Side-chain substitutions in a minibinder against quinol monooxygenase YgiN

The chemical problem at this site on YgiN, a quinol monooxygenase from Pseudonocardiaceae, was how to cover a surface of mixed character. Aromatic rings, a leucine and a pair of prolines lay among charged side chains and exposed backbone, so a binder had to bury nonpolar surface without stranding polar groups away from water. All structures and binding outcomes described here were computed, and none was measured.

Target sequence: MILTITELLVVPGAEAEFLIAVDKALPELLGAAGCHSARLVRCTSAPERFVLLSEWATLESHTEDFYRSEAFLRWRDAVSEHLCEPPRVEHAEDLTGLITR

Starting binder, 87 residues: SDLEEAKKILSKTREIWGDILFNEELEFPKDFIKEMFVRSSKILKLIKKAIKSGDSKKIKRIRRQAKKKLKIFKKLYEKEVKELKNQ

In silico complex, binder last:
Amino acid sequence: MILTITELLVVPGAEAEFLIAVDKALPELLGAAGCHSARLVRCTSAPERFVLLSEWATLESHTEDFYRSEAFLRWRDAVSEHLCEPPRVEHAEDLTGLITR
Amino acid sequence: SDLEEAKKILSKTREIWGDILFNEELEFPKDFIKEMFVRSSKILKLIKKAIKSGDSKKIKRIRRQAKKKLKIFKKLYEKEVKELKNQ
Repeated sequence: MILTITELLVVPGAEAEFLIAVDKALPELLGAAGCHSARLVRCTSAPERFVLLSEWATLESHTEDFYRSEAFLRWRDAVSEHLCEPPRVEHAEDLTGLITR
Repeated sequence: SDLEEAKKILSKTREIWGDILFNEELEFPKDFIKEMFVRSSKILKLIKKAIKSGDSKKIKRIRRQAKKKLKIFKKLYEKEVKELKNQ
């Protein structure tokens, strides 16, 4: 299981429009093969800064299959006009099960 | 129709801006991104307002303005891509 951490810096003042766009486009992400979940969170001290947390069966499900899909293009086109910087993308392994009781 | 051409301008502007933001191959300079953000935002604001108006005369007039801006925007994008690929 891979957690993808996508930082999205939204144009100040466009946050409401961004949320509408994400809500409409989220099915493209959730319907992608290998995508298990997606959560959008907002930095409380910087309202223009959002983080999309998505879970994928494999790294390839995101970096190869999703990125080359028509669904990705629709996702990208829906959100891009609300962004002022390239998204920052990190892929992480969830180690919570190894470190908890 | 003028409406169909206006929608093409909208779509092409989004496409180029999306290619800048989500480019996996090229890392665009920050000052270039800032300039292209301003340019894309101006085109999108103009063309969306015209399409929303439903007024064919307004759509025709603004479509011409937006098309000129899009030609420059596209040329700047293509030039930067070529320069970065030659590095």

In the starting model, the binder's first helix presented Arg14, Trp17, Leu21 and Phe22 to a target helix and the loop after it. Binder Glu24 reached the target from a connecting loop, and the second helix contributed Ile33, Phe37 and Lys48. Each candidate was made from the reference, meaning the best design up to that point, and compared with it.

1. The W17Y candidate was predicted to perform far worse against the target than the starting reference. Binder Trp17 had rested on target Ser80 and hydrogen-bonded to its backbone. With tyrosine there, no reliable pose emerged, suggesting that the smaller ring could not stand in for the indole in this sequence.

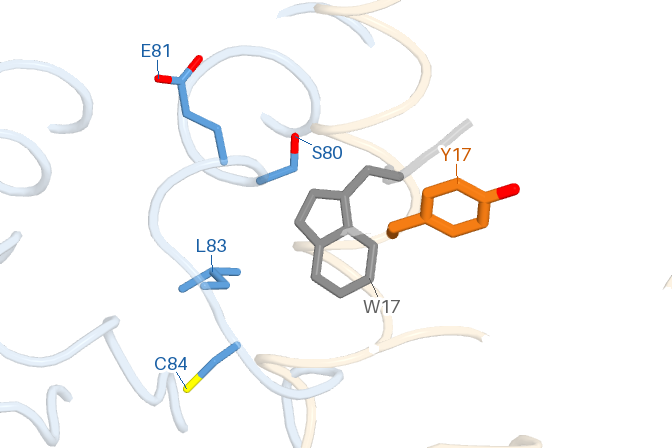
W17Y laid onto the earlier design's pose, with the old side chain gray, the new one orange, and target Ser80, Glu81, Leu83 and Cys84 blue. These views use one predicted model apiece and draw its polar contacts as dashes; a bond that most other predictions lack is treated as absent in the text.

2. With F22L, predicted affinity sank far below that of the reference. Binder Phe22, on the first helix, had nestled among target Phe72, Arg76, Leu83 and Pro87, whereas the leucine candidate could not be placed with confidence. Leucine is also hydrophobic, so the ring's size and flat face probably mattered.

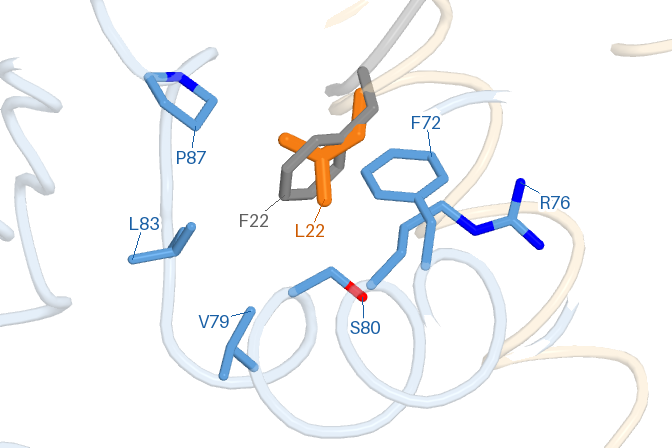
F22L beside target Phe72, Arg76, Leu83 and Pro87.

3. The computed outcome for L44I, relative to the reference, was a wash. On the binder's second helix, Leu44 had only grazed target Glu81, and isoleucine sat more fully against it. Rearranging the same nonpolar atoms beside a glutamate apparently offered little, and leucine stayed.

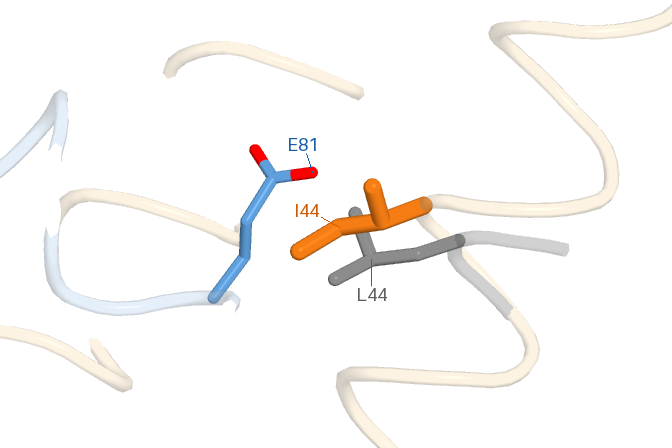
L44I beside target Glu81.

4. The W17H candidate performed far worse than the reference in the prediction. Histidine, like tryptophan, has a ring nitrogen able to donate a hydrogen bond, yet no trustworthy complex resulted. Its smaller, more polar ring may have failed to reproduce the indole's packing and backbone bond at target Ser80.

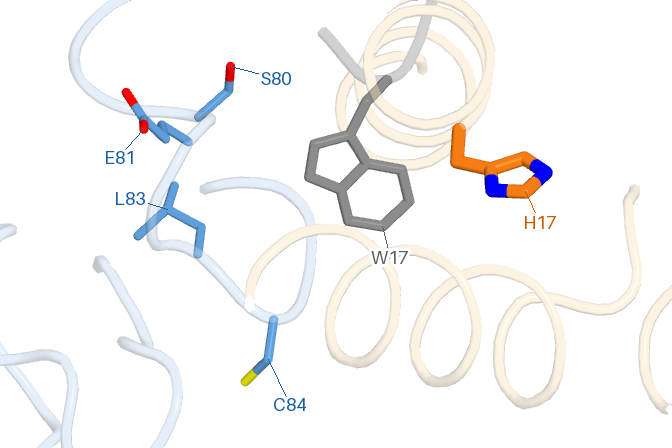
W17H with target Ser80, Glu81, Leu83 and Cys84.

5. With E24R, predicted affinity rose above that of the reference. Glu24, in the binder's loop, had simply leaned on target Tyr67. Arginine kept that contact, lay against target Thr63 and hydrogen-bonded to its backbone, plausibly because it offered reach and donor groups that glutamate lacked. This candidate became the reference.

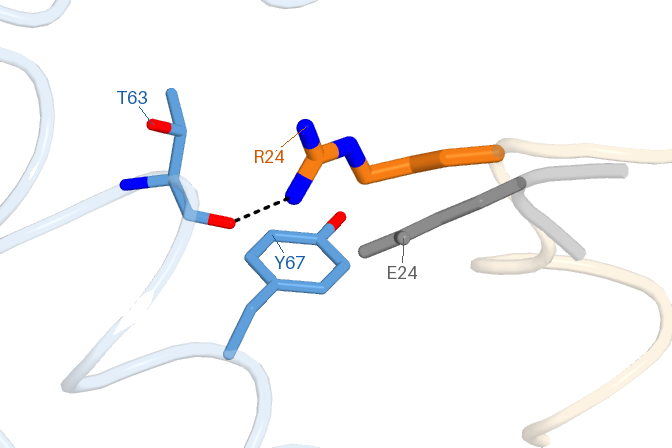
E24R with target Thr63 and Tyr67.

6. Set against the new reference, L21D was a large predicted loss. Leu21, on the binder's first helix, had fitted against target Ser80, Leu83, Glu85 and Pro86, and aspartate left the binding mode uncertain. Burying a carboxylate among nonpolar groups, close to a glutamate, was probably too costly.

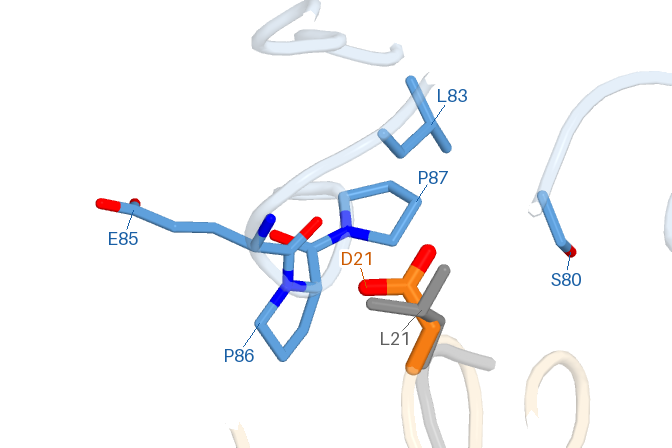
L21D laid onto the earlier design's pose, near target Ser80, Leu83, Glu85 and Pro86.

7. The W17Y candidate, this time carrying Arg24, was predicted to perform far better than the reference. Tyrosine packed against target Ser80 and Glu81 and hydrogen-bonded to the backbone of Leu83, where tryptophan had bonded to that of Ser80. Only binder position 24 distinguished this sequence from the first candidate, so the effect depended on context. Perhaps the arginine steadied a pose that tyrosine could exploit. Both substitutions were carried forward.

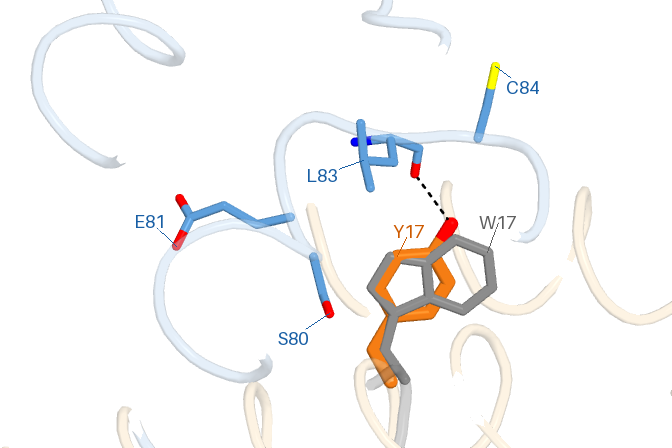
W17Y with target Ser80, Glu81, Leu83 and Cys84.

8. The modelled affinity of R24P fell far below that of the reference, and no dependable pose was found. Proline could not supply arginine's hydrogen bond to the backbone of target Thr63, and its ring may also have forced the binder's loop into an unsuitable shape.

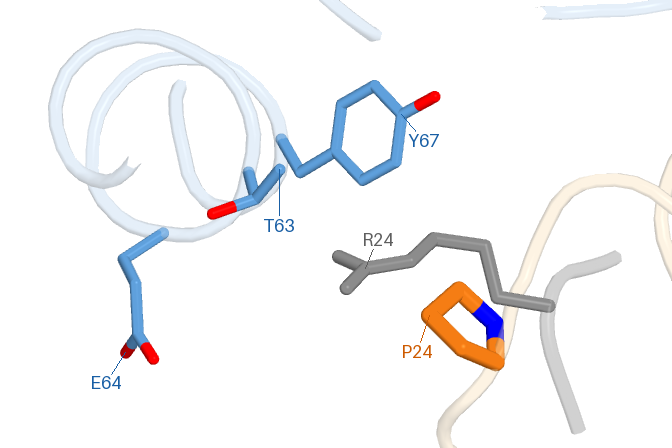
R24P near target Thr63, Glu64 and Tyr67.

9. For F37Q, the predicted outcome was a gain over the reference. Glutamine, on the binder's second helix, lay against target Val11 as phenylalanine had, while a salt bridge elsewhere, between binder Asp19 and target Arg76, disappeared. These contacts did not explain the improvement, though a smaller, polar residue may have suited the spot. Gln37 joined Tyr17 and Arg24 in the reference.

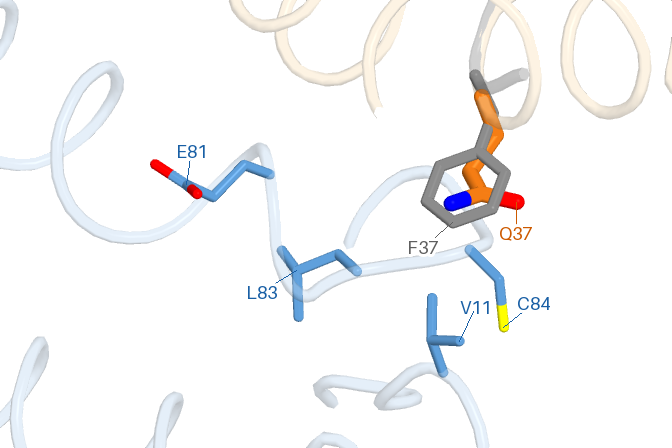
F37Q with target Val11, Glu81, Leu83 and Cys84.

10. Against the target, the R24W candidate was computed to fare far worse than the reference. Tryptophan still packed against target Tyr67 but lost the backbone hydrogen bond to Thr63. Contact with the tyrosine alone therefore seemed a poor replacement for what arginine provided, even with a large aromatic ring.

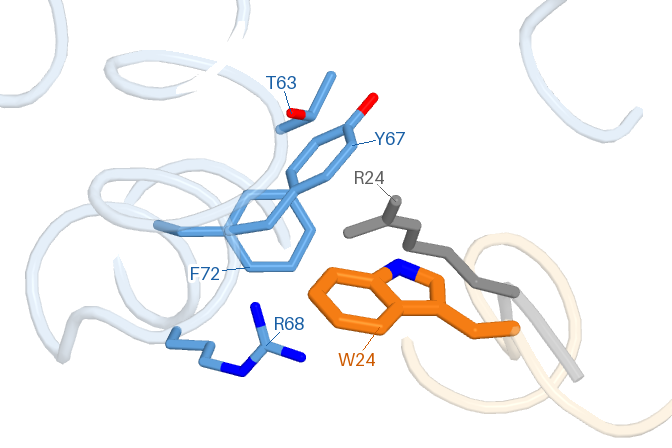
R24W among target Thr63, Tyr67, Arg68 and Phe72.

11. With D19K, expected affinity dropped below that of the reference. Asp19, on the binder's first helix, by now only brushed target Arg76, and lysine did the same. The contacts showed no cause, but replacing a negative charge with a positive one near an arginine may have introduced repulsion.

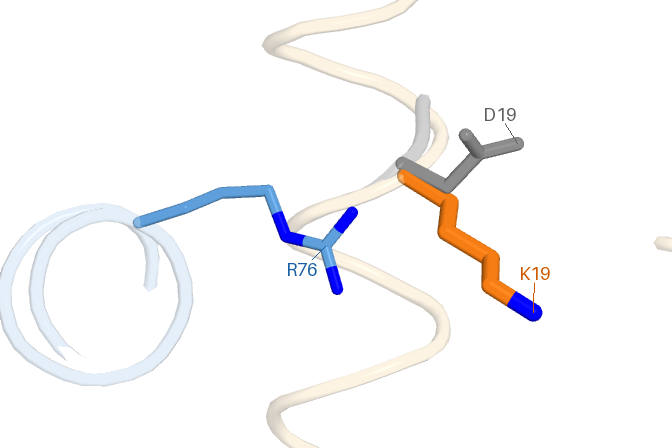
D19K beside target Arg76.

12. G18Q came out as a large computed loss relative to the reference. Gly18, on the binder's first helix, had scarcely met target Arg76 and Ser80, whereas glutamine packed against Arg76 and hydrogen-bonded to Asp77 and Ser80. However, binder Phe22 lost contact with target Leu83, and binder Arg24 lost its bond to target Thr63. The added bulk probably disturbed the fit by more than the new bonds could repay.

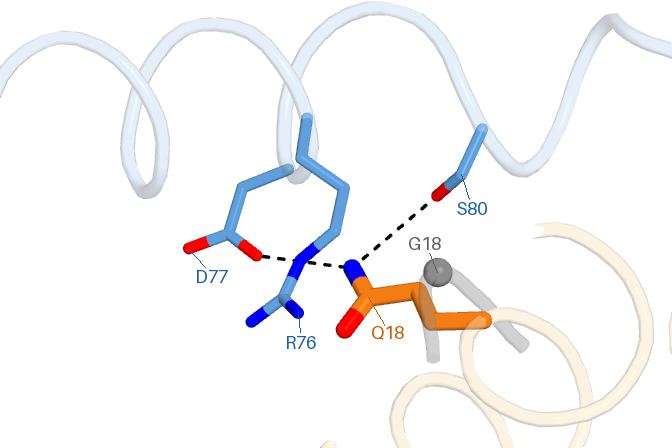
G18Q with target Arg76, Asp77 and Ser80.

13. The Y17I candidate was predicted to perform worse than the reference. Isoleucine made only glancing contact with target Ser80 and Glu81 and had no hydroxyl to bond to the backbone of Leu83. Binder Leu21 also lost its contact with that target leucine, suggesting that tyrosine had helped seat its neighbor.

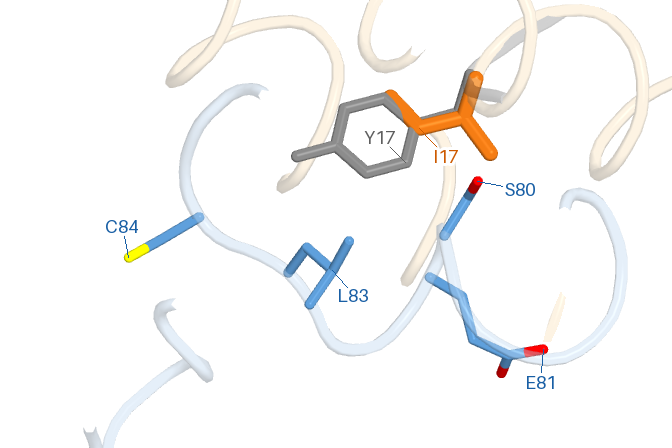
Y17I near target Ser80, Glu81, Leu83 and Cys84.

14. The predicted affinity of E15N stayed about level with the reference. Glu15, on the binder's first helix, had skimmed target Arg76 and Asp77, and asparagine formed a hydrogen bond to Asp77. Such a bond may do little more than replace one to water. The substitution was not kept.

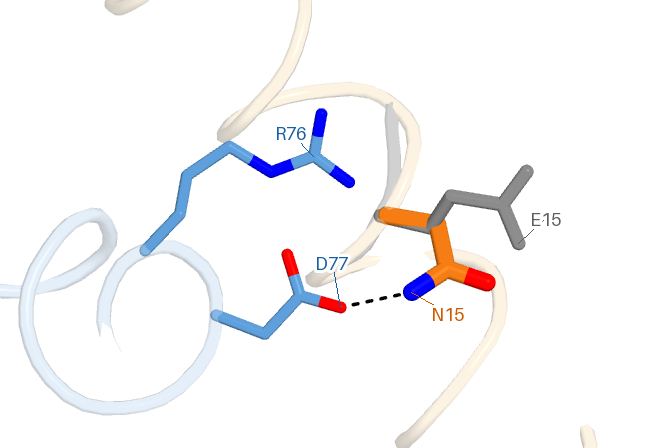
E15N beside target Arg76 and Asp77.

15. For L21V, the modelled result was a large loss against the reference. Leucine had spanned target Ser80, Leu83, Glu85 and Pro86, but valine reached only Leu83. A new contact between binder Phe22 and target Ser80 did not compensate. Valine, though nonpolar, appeared too short to fill the space.

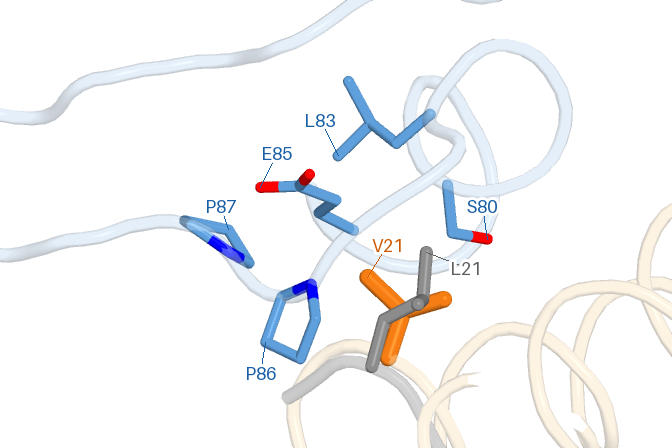
L21V with target Ser80, Leu83, Glu85 and Pro86.

16. The L21N candidate did far worse than the reference in the prediction and had no convincing pose. Asparagine is uncharged, so charge alone was unlikely to explain the earlier aspartate result. Together with valine, these candidates suggested that binder position 21 needed both length and nonpolar character to fit against the target loop.

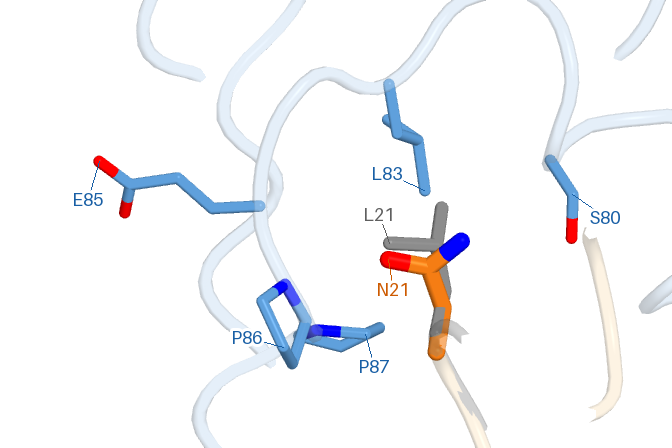
L21N laid onto the earlier design's pose, beside target Ser80, Leu83, Glu85 and Pro86.

17. With L44G, computed affinity fell below that of the reference, in which binder Leu44 now rested against target Glu81. Glycine made no consistent contact with the target and may also have loosened the binder's second helix. Since isoleucine had been tolerated earlier, aliphatic bulk seemed to matter more than exact shape.

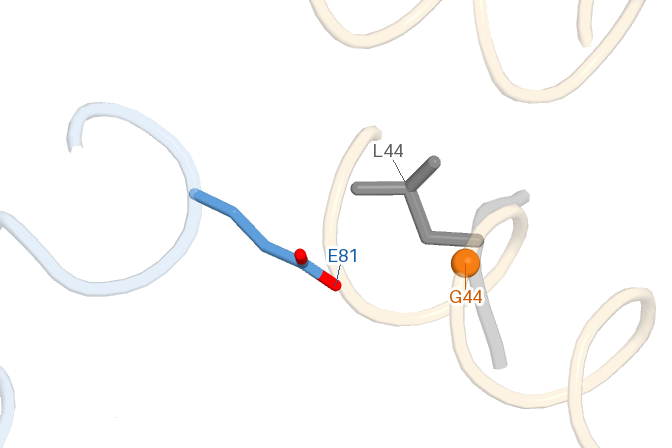
L44G near target Glu81.

18. The predicted outcome for F22Y was a loss relative to the reference. Tyrosine retained contacts with target Phe72, Arg76 and Pro87 and added a hydrogen bond to Trp75, but the Leu83 contact disappeared and the pose shifted. Accommodating the hydroxyl probably drew the ring away from a better fit.

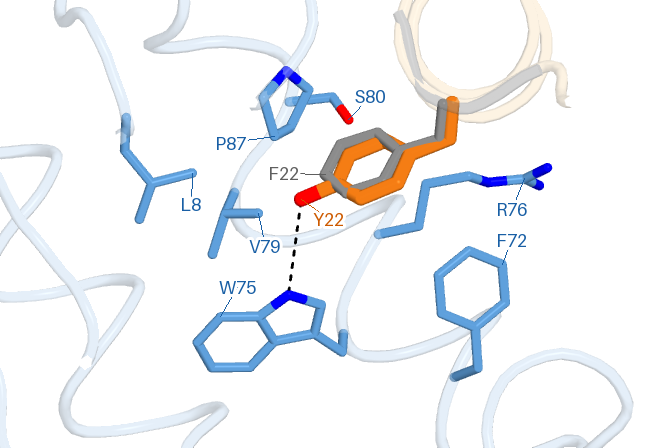
F22Y among target Phe72, Trp75, Arg76 and Pro87.

19. The R24K candidate was expected to perform worse against the target than the reference. Lysine packed against target Tyr67 and hydrogen-bonded to it, but arginine's bond to the backbone of target Thr63 was gone. Because the positive charge was preserved, arginine's advantage probably lay in the reach and geometry of its guanidinium group.

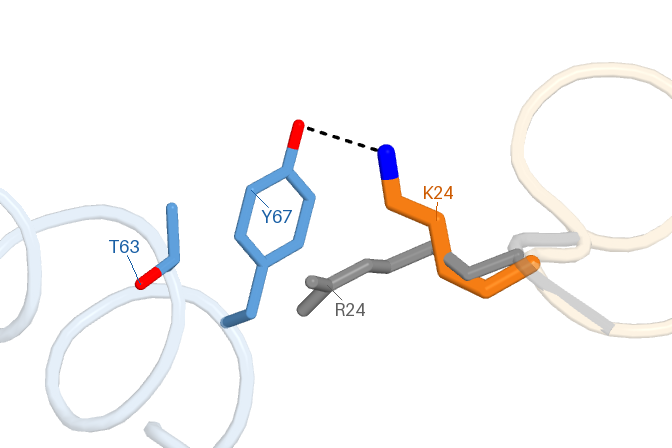
R24K with target Thr63 and Tyr67.

The best design overall was the ninth candidate, which combined E24R, W17Y and F37Q. It was predicted to bind far better than the starting design, and its interface was modelled with confidence.

Final binder sequence: SDLEEAKKILSKTREIYGDILFNRELEFPKDFIKEMQVRSSKILKLIKKAIKSGDSKKIKRIRRQAKKKLKIFKKLYEKEVKELKNQ

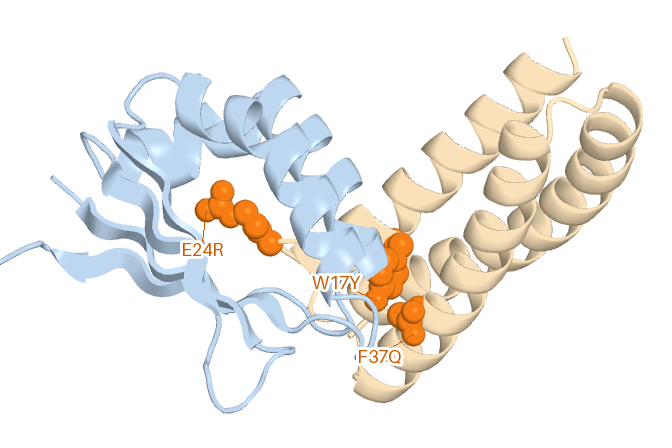
The whole final complex, with the target pale blue, the binder pale orange, and the side chains that differ from the start as orange spheres.

Taken together, the predictions favored a closely fitted hydrophobic center on the binder's first helix. Leu21 covered target Ser80, Leu83, Glu85 and Pro86, while binder Phe22 sat among target Phe72, Arg76, Leu83 and Pro87. On either side, they favored side chains able to bond to the target's backbone, with binder Arg24 reaching Thr63 and binder Tyr17 reaching Leu83. Tyrosine outranked tryptophan only when that arginine was present.

On the binder's second helix, the models preferred glutamine to phenylalanine at position 37 and accepted leucine or isoleucine at 44. Binder Arg14 and Lys48 formed salt bridges with target Glu81, and binder Ile33 lay against target Pro86, although no substitution tested their importance.

The predictions argued against shorter or polar side chains at binder position 21, removing the ring or adding a hydroxyl at 22, and replacing arginine at 24. They also disfavored histidine or isoleucine at 17, glutamine's bulk at 18, lysine at 19 and glycine at 44. A new hydrogen bond was no guarantee of a predicted gain, particularly when it came at the expense of the central packing or the backbone bond to target Thr63.